The starting design is a nanobody (VHH) that lays part of its CDR3 along a strand of holo-[acyl-carrier-protein] synthase from Gammaproteobacteria. All structures and effects described here come from a structure prediction model and its scoring of the interface, and none has been confirmed by experiment.

Target sequence: MRILGIGTDLASIPRMAGLLERHGERLARRILHPVEWPGYHSSAAPAAFLARRFAAKEAASKALGVGVGAHMRFMDVGVDHDARGRPLLVFSGRAAETAGRLGVKESHISITDDRDYALAFVILQG

Starting nanobody: EVQLVESGGGLVQAGGSLRLFCAASGFTFPSYHDAWLRQAPGKRREWVADINKDGRTYYADSVKDRFTISRDNAKNTVSLQMNSLKPEDTAIYFCARQVAVGGGGYYSSGSAKIYWGQGTQVTVSS

Structure prediction before any mutation:
């Protein structure tokens, strides 16, 4: 298997908190995939949660080699977790179309955050 | 060895119905995200429907209310019931399955695989 793309993104948690205060749940609806809503509703730190997910989707779009919009919406990429709590990408909608067209067979994601920032790193192989 | 094999395609008149099956064998994972996509001649692969790990379903606007995705874990099958078929539904239909794959390292990182079937031809005549 070969690397088809890599992507990374850094998202400001304070900036996300400001956006969340201004836009409320409309912001989350634009960012979150269906699999992410239970975690969002149970999170004690919703701005950090959204920043991590935003970074993950931006990193995924960069790895796919597309911009968010015509080829991918944020809500078309989900971050789910396995039984041990490790993150994994789920491709739906237009993200699934793009992944299929590119021949993606495996995805790898790492997500971390610090006080002010969330970071995601994505590798796609095929 | 994991495998996805589609069946149930064929020739049908407009307004008719067809049921596609995706036989999933060799999978030993706790949960699955499954999808149907399609590709008409000369066109890019198009997403049709998802069924996520908790059983919730989502559909492309072009097939909503006409197609139904379902999954039978006991029979290891994913199905697509297609009603009120139109000539524009003519395509090769593919099933796809996404699973979490375990790995070493930090619990802040993880991996997934996407498996693609070979496709089954659906032809809708006027």
């Amino acid at each position: 298997m070969r690397i088809l793309g890599i992507g990374t993104d850094l998202a400001s948690i304070p900036r996300m908190a400001g956006l969340l205060e201004r836009h409320g749940e409309r912001l989350a609806r634009r960012i979150l995939h269906p699999v992410e809503w239970p975690g969002y509703h149970s999170s004690a730190a919703p701005a950090a949660f959204l920043a991590r997910r935003f970074a993950a989707k931006e990193a995924a779009s960069k790895a796919l080699g597309v911009g968010v919009g015509a080829h991918m919406r944020f809500m078309d990429v989900g971050v789910d977790h396995d039984a041990r709590g490790r993150p994994l990408l789920v491709f739906s909608g237009r993200a699934a179309e793009t992944a299929g067209r590119l021949g993606v067979k495996e995805s790898h994601i790492s997500i971390t955050d610090d006080r002010d920032y969330a970071l995601a790193f994505v590798i796609l192989q095929g | 060895e994991v495998q996805l094999v589609e069946s149930g395609g064929g020739l049908v008149q407009a307004g008719g119905s067809l049921r596609l099956f995706c036989a999933a064998s060799g999978f030993t994972f706790p949960s699955y995200h499954d999808a149907w996509l399609r590709q008409a001649p000369g066109k890019r692969r198009e997403w049709v429907a998802d069924i996520n790990k908790d059983g919730r379903t989502y559909y492309a606007d072009s097939v909503k209310d006409r197609f139904t995705i379902s999954r039978d874990n006991a029979k290891n099958t994913v199905s697509l019931q297609m009603n009120s078929l139109k000539p524009e539904d003519t395509a090769i239909y593919f099933c796809a399955r996404q699973v979490a794959v375990g790995g070493g390292g930090y619990y802040s990182s993880g991996s997934a695989k996407i498996y693609w079937g070979q496709g089954t031809q659906v032809t809708v005549s006027s």

Numbering is sequential along each chain, with no antibody scheme applied. In the binder's CDR3, Ser108, Gly110, Ala112 and Ile114 pair backbone to backbone with target Ile111, Ile109, Ser107 and Lys105, respectively. In CDR2, Lys53 forms a salt bridge with target Asp80, while framework residues Leu37, Trp47 and Trp116 rest against the target helix around Glu97 and Gly100. Each candidate carries replacements in the binder and is compared with the incumbent, the best design so far.

The first candidate combines p.Gly104Asp and p.Tyr106Asp, and it is level with the start by the score. Both original CDR3 residues only graze target Arg86. An aspartate could in principle pair with that arginine, but Asp104 finds no lasting contact and Asp106 stays at the fringe. The start remains the incumbent.

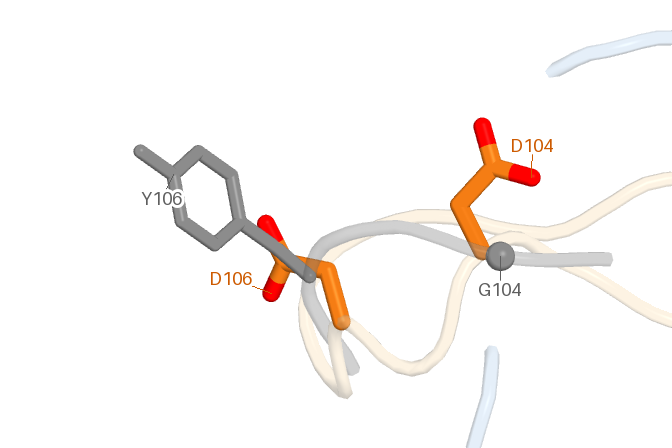
The replacements p.Gly104Asp and p.Tyr106Asp, with old side chains gray and new ones orange; target residues, blue in close-ups, are too distant to be drawn here. Throughout, dashed lines are the polar contacts of just the one model drawn; the text follows the consensus of the predictions, so the two can differ.

With p.Lys53Tyr and p.Tyr106Trp, the nanobody is far less likely to bind, by the model. Tyr53 lies against target Asp80, Leu88 and Val90 but cannot supply the lysine's salt bridge, and binder Ala112 loses its contact with target Leu88. Trp106 is as peripheral as the tyrosine it replaces, so the lost charge pair is the likelier cause, although this candidate does not isolate it.

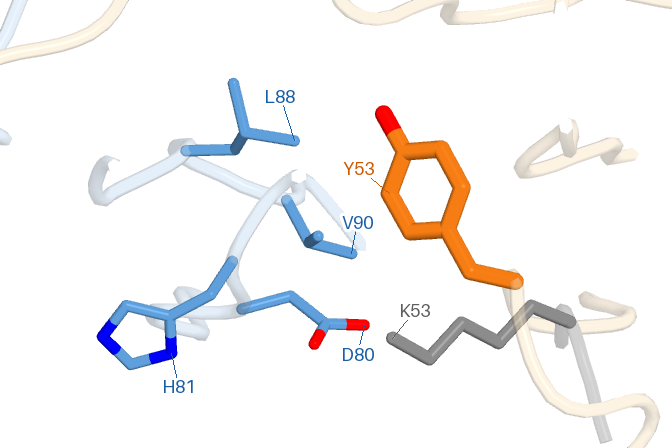
The replacement p.Lys53Tyr beside target Asp80, His81, Leu88 and Val90.

Pairing p.Lys113Gln with p.Ile114Tyr leaves the score essentially unchanged. Gln113 still touches target Glu106, without the salt bridge. Tyr114 keeps the isoleucine's contacts with target Phe91 and Lys105, spreads along target Val104 to Ser107, and hydrogen-bonds to target Ser107 and the Leu89 backbone. A gain may be offsetting a loss, or neither replacement may matter much. Neither is kept.

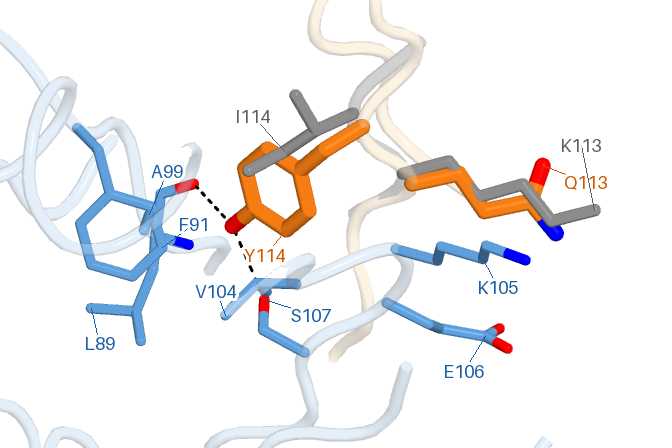
The replacements p.Ile114Tyr and p.Lys113Gln with target Leu89, Phe91 and Val104 through Ser107.

A candidate bearing p.Gly104Arg and p.Lys113Tyr is inferior by the score. Tyr113 leans on target Glu106 with no charge to offer it, and Arg104 merely brushes target Arg86, as the glycine does. The previous candidate gives up the same salt bridge at no net cost, so that loss is an uncertain explanation. A bulky ring at binder position 113, or a new positive charge near target Arg86, could also contribute.

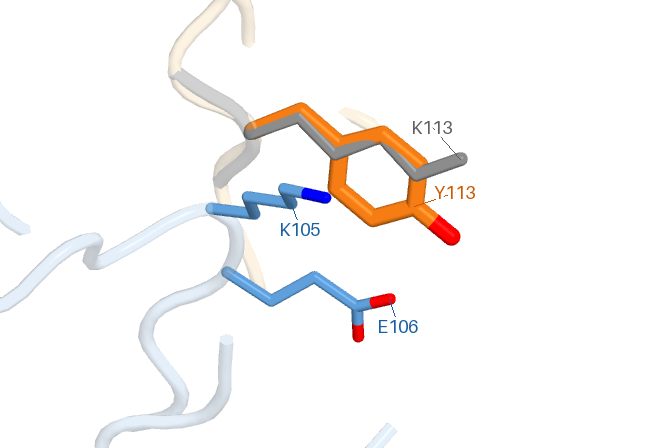
The replacement p.Lys113Tyr next to target Lys105 and Glu106.

Next come p.Tyr58Glu and p.Ala100Arg, which make binding less likely, by the model. In CDR2, Glu58 stays against target Pro34, though a carboxylate is usually a poorer partner for proline than an aromatic ring. In CDR3, where alanine touches only target Leu88, Arg100 adds a salt bridge to target Asp82 and hydrogen bonds to the backbone of target Arg86 and Pro87. It also brings its charge close to that of Arg86. The repulsion, the missing ring or both may outweigh the added bonds.

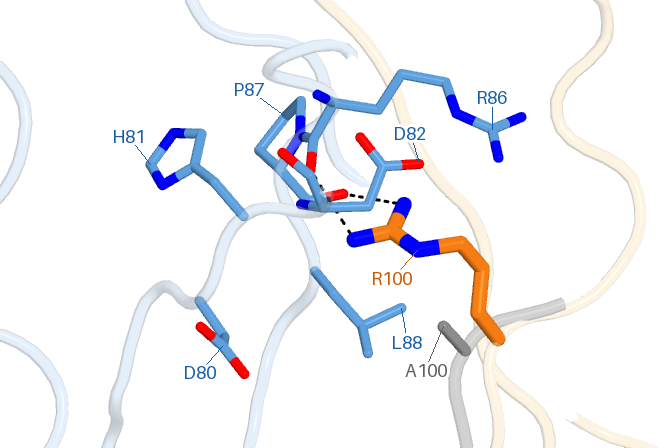
The replacement p.Ala100Arg among target Asp82, Arg86, Pro87 and Leu88.

The combination of p.Gly103Ala and p.Tyr107Phe roughly ties with the incumbent. Binder position 103 skims target Arg86 either way. Tyr107 rests on target Arg84, whereas Phe107 makes only glancing contact from target Arg84 to Pro87. The tyrosine's hydroxyl appears dispensable, and the incumbent stays.

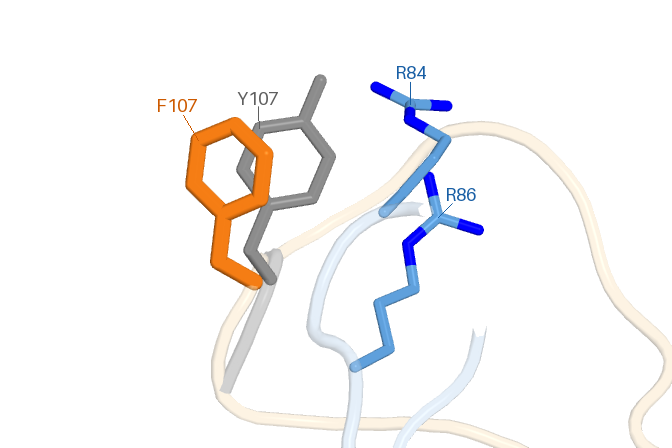
The replacement p.Tyr107Phe near target Arg84 and Arg86.

Introducing p.Gly110Leu and p.Lys113Asn gives a far inferior design by the score. The model cannot place it reliably, so there are no new contacts to read. In the incumbent, Gly110 hydrogen-bonds to the backbones of both target Pro87 and Ile109, a close approach that probably leaves no room for leucine. Removing the charge that pairs with target Glu106 may add to the damage, but other candidates lose Lys113 without such a collapse.

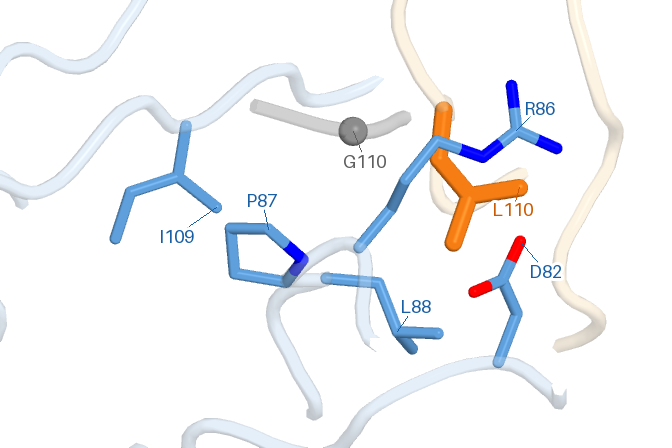
The replacement p.Gly110Leu with target Arg86, Pro87, Leu88 and Ile109.

In CDR1, p.Phe29Tyr and p.Tyr32Leu together make the nanobody more likely to bind, by the model. Position 29 has no stable contact in either form. Tyr32 has none either, but Leu32 settles against target Asp80, Leu88 and Val90. A branched aliphatic side chain suits that leucine and valine surface, which plausibly explains the gain, even though binder Lys53 and Ala112 give up some packing. Both replacements pass into the new incumbent.

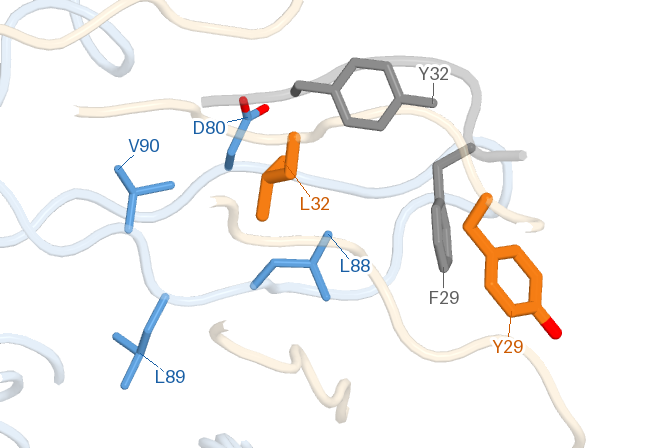
The replacements p.Tyr32Leu and p.Phe29Tyr with target Asp80, Leu88, Leu89 and Val90.

On that background, p.Ala112Gln with p.Ile114Tyr is inferior by the score. Gln112 keeps the backbone pairing with target Ser107 and adds packing and hydrogen bonds around target Leu88, Leu89 and Ser107, while Tyr114 again reaches further than isoleucine. However, binder Gly110 loses its bond to target Pro87, and binder Lys113 its salt bridge to target Glu106. Since Tyr114 is tolerated in an earlier pairing, the glutamine, alone or crowded by the tyrosine, may be disturbing the strand.

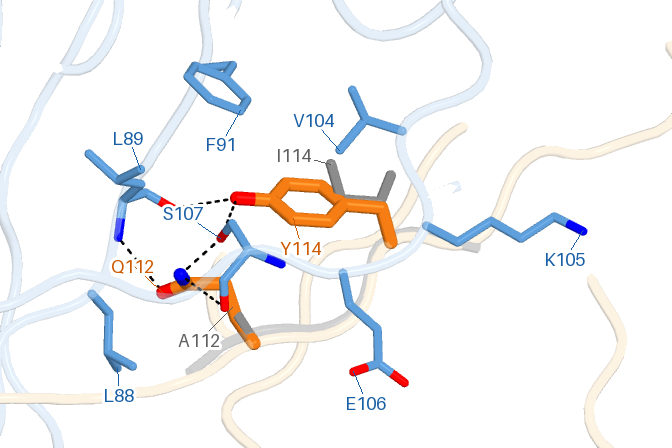
The replacements p.Ile114Tyr and p.Ala112Gln against target Leu88, Leu89, Phe91 and Val104 through Ser107.

By the model, p.Tyr106Phe plus p.Ser109Arg is less likely to bind. Phe106 picks up only a faint contact with target Arg86. Binder Ser109 sits against target Ser110, and arginine trades that fit for fleeting encounters with target Arg86, His108 and Ile109. A long, positive side chain seems poorly matched to this spot.

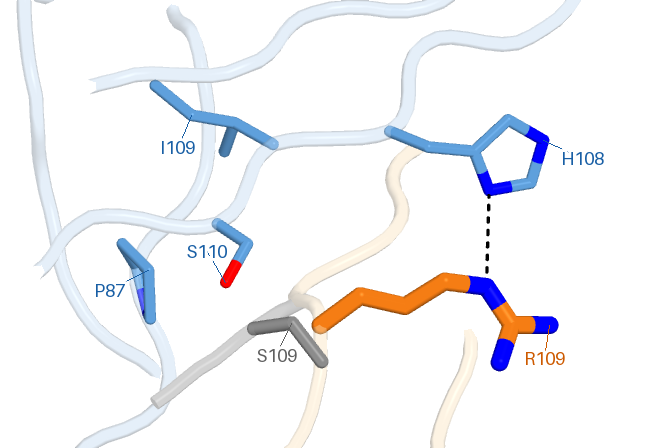
The replacement p.Ser109Arg beside target Pro87, His108, Ile109 and Ser110.

The candidate with p.Lys53Gln and p.Gly110Tyr is far inferior by the score, and no dependable binding arrangement emerges. Glutamine cannot reproduce the salt bridge from Lys53 to target Asp80, and tyrosine puts a ring where Gly110 meets target Pro87 and Ile109. Either could be responsible, since each position also figures in an earlier large loss.

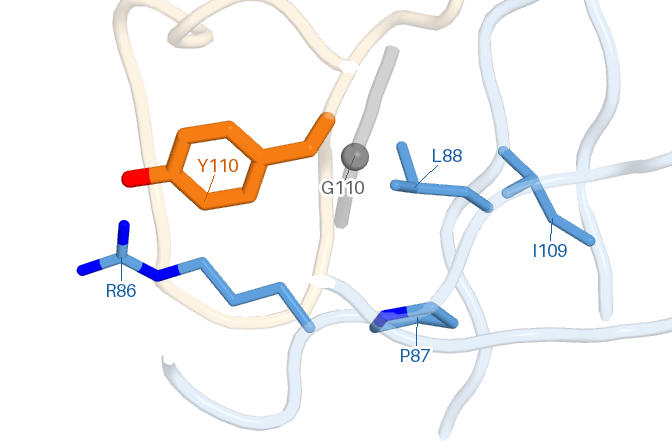
The replacement p.Gly110Tyr with target Arg86, Pro87, Leu88 and Ile109.

Making p.Ala112Asp and p.Ile114Leu leaves the nanobody much less likely to bind, by the model, and its position on the target uncertain. In the incumbent, Ala112 pairs with the backbone of target Ser107, and Ile114 nestles against target Phe91, Val104 and Lys105. Leucine preserves the hydrophobic character, so burying a charge at binder position 112 is the stronger suspect, though the altered shape at 114 may matter too.

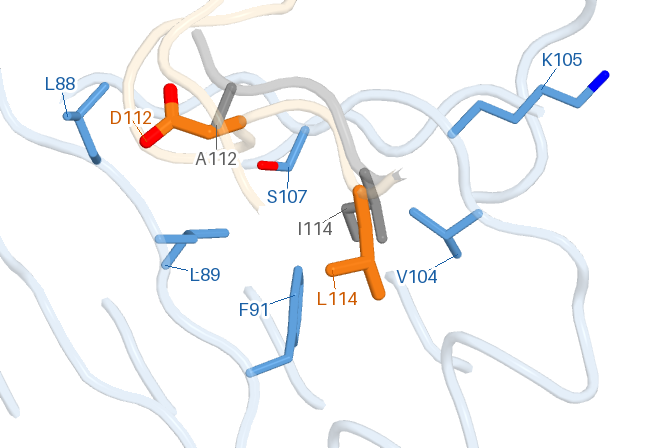
The replacements p.Ile114Leu and p.Ala112Asp, overlaid on the incumbent's pose, with target Leu88, Leu89, Phe91, Val104 and Ser107.

For p.Arg56Gly with p.Ser111Glu, the result is far inferior by the score, again without a trustworthy pose. Glycine removes the CDR2 side chain that touches target Pro38. Glutamate replaces a small serine that both lies against and hydrogen-bonds to target His108. Its length and charge may be hard to accommodate in the middle of the paired strand, although glycine could also loosen CDR2.

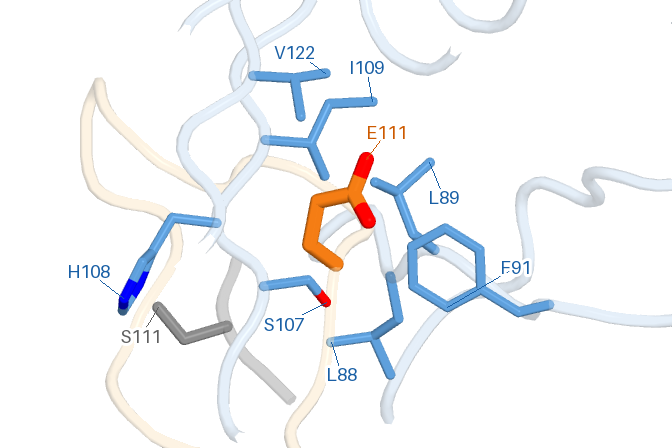
The replacement p.Ser111Glu, overlaid on the incumbent's pose, with target Leu88, Ser107, His108 and Ile109.

With p.Arg56Ser and p.Tyr107Lys, the design is superior by the score and becomes the incumbent. Ser56 lets go of target Pro38, and Lys107, much like the tyrosine in the preceding incumbent, only skirts the target stretch from Arg84 to Pro87. These contacts do not explain the gain. It may be indirect, as binder Asp50 now fits against target Ser92 and hydrogen-bonds to the backbone of target Gly93. Arg56 appears dispensable, which adds suspicion to Glu111 in the previous candidate.

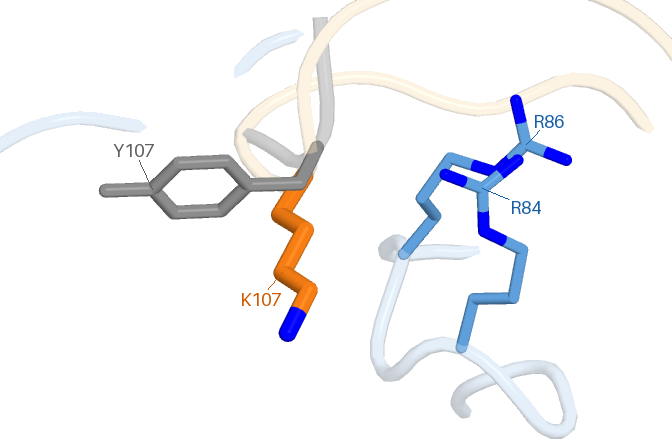
The replacement p.Tyr107Lys near target Arg84 and Arg86.

Adding p.Asp50Gln and p.Ser109Ala makes binding far less likely, by the model. Gln50 hydrogen-bonds to target Ser92 but lacks the aspartate's bond to target Gly93. Binder His33 and Gln98 also lose their packing on target Ser92 and Phe91, respectively. Ala109 still touches target Ser110, so the visible disruption points toward position 50, without excluding a role for the lost serine hydroxyl.

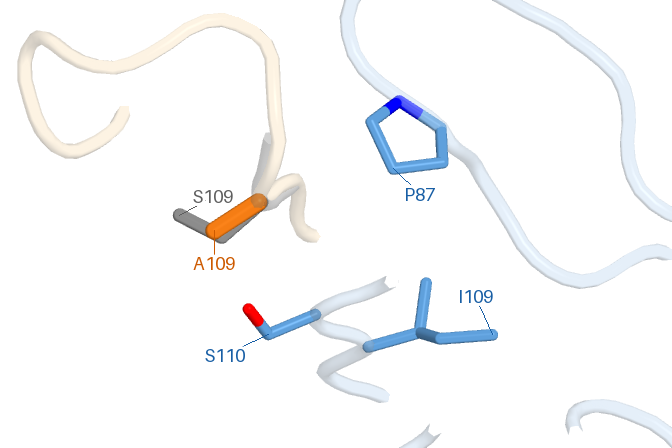
The replacement p.Ser109Ala beside target Pro87, Ile109 and Ser110.

The CDR3 pair p.Gly102Asp and p.Gly103Arg is superior by the score, and both replacements are kept. Gly102 has no lasting contact, while Gly103 offers a backbone hydrogen bond to target Arg86. In their place, Asp102 forms a salt bridge with target Arg86 and Arg103 forms one with target Glu106. Matching these opposite charges probably accounts for the improvement, though the share of each replacement is unknown.

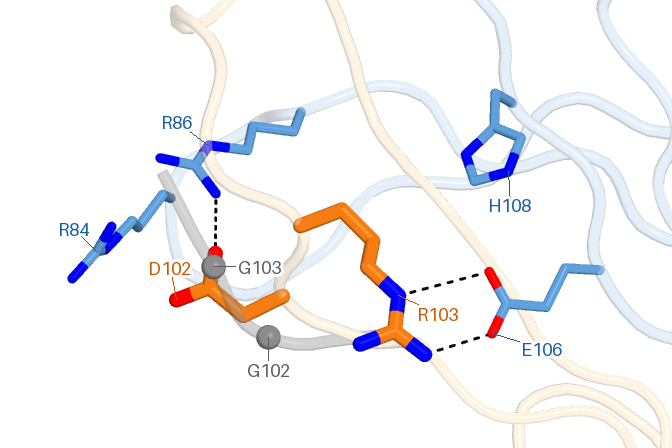
The replacements p.Gly103Arg and p.Gly102Asp with target Arg84, Arg86, Glu106 and His108.

That candidate is the best overall and, by the model, far more likely to bind than the start, with a confidently predicted interface. It carries p.Phe29Tyr, p.Tyr32Leu, p.Arg56Ser, p.Gly102Asp, p.Gly103Arg and p.Tyr107Lys.

Final nanobody: EVQLVESGGGLVQAGGSLRLFCAASGFTYPSLHDAWLRQAPGKRREWVADINKDGSTYYADSVKDRFTISRDNAKNTVSLQMNSLKPEDTAIYFCARQVAVDRGGYKSSGSAKIYWGQGTQVTVSS

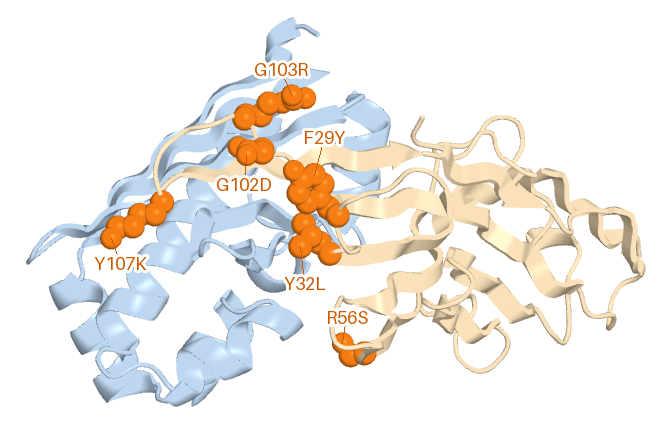
The whole final complex, with the target pale blue, the binder pale orange and the side chains that differ from the start as orange spheres.

Against this target, the predictions favor an undisturbed CDR3 strand at binder positions 108 to 114, paired with target Lys105 to Ile111. That means glycine at binder position 110, small residues around it (Ser109, Ser111 and Ala112), and a hydrophobic side chain at 114 facing target Phe91. Beyond the strand, they favor an aliphatic residue at 32 over target Leu88 and Val90, aspartate at 50 beside target Ser92 and Gly93, and complementary charges: binder Lys53, Asp102 and Arg103 for target Asp80, Arg86 and Glu106, respectively. Because the replacements come in pairs, these individual preferences are inferences.

The predictions disfavor bulk or charge at binder positions 109 to 112, loss of the lysine at 53, and possibly an arginine crowding target Arg86. Extra contacts alone are a poor guide, since several candidates add them and still fall behind when an existing fit is lost.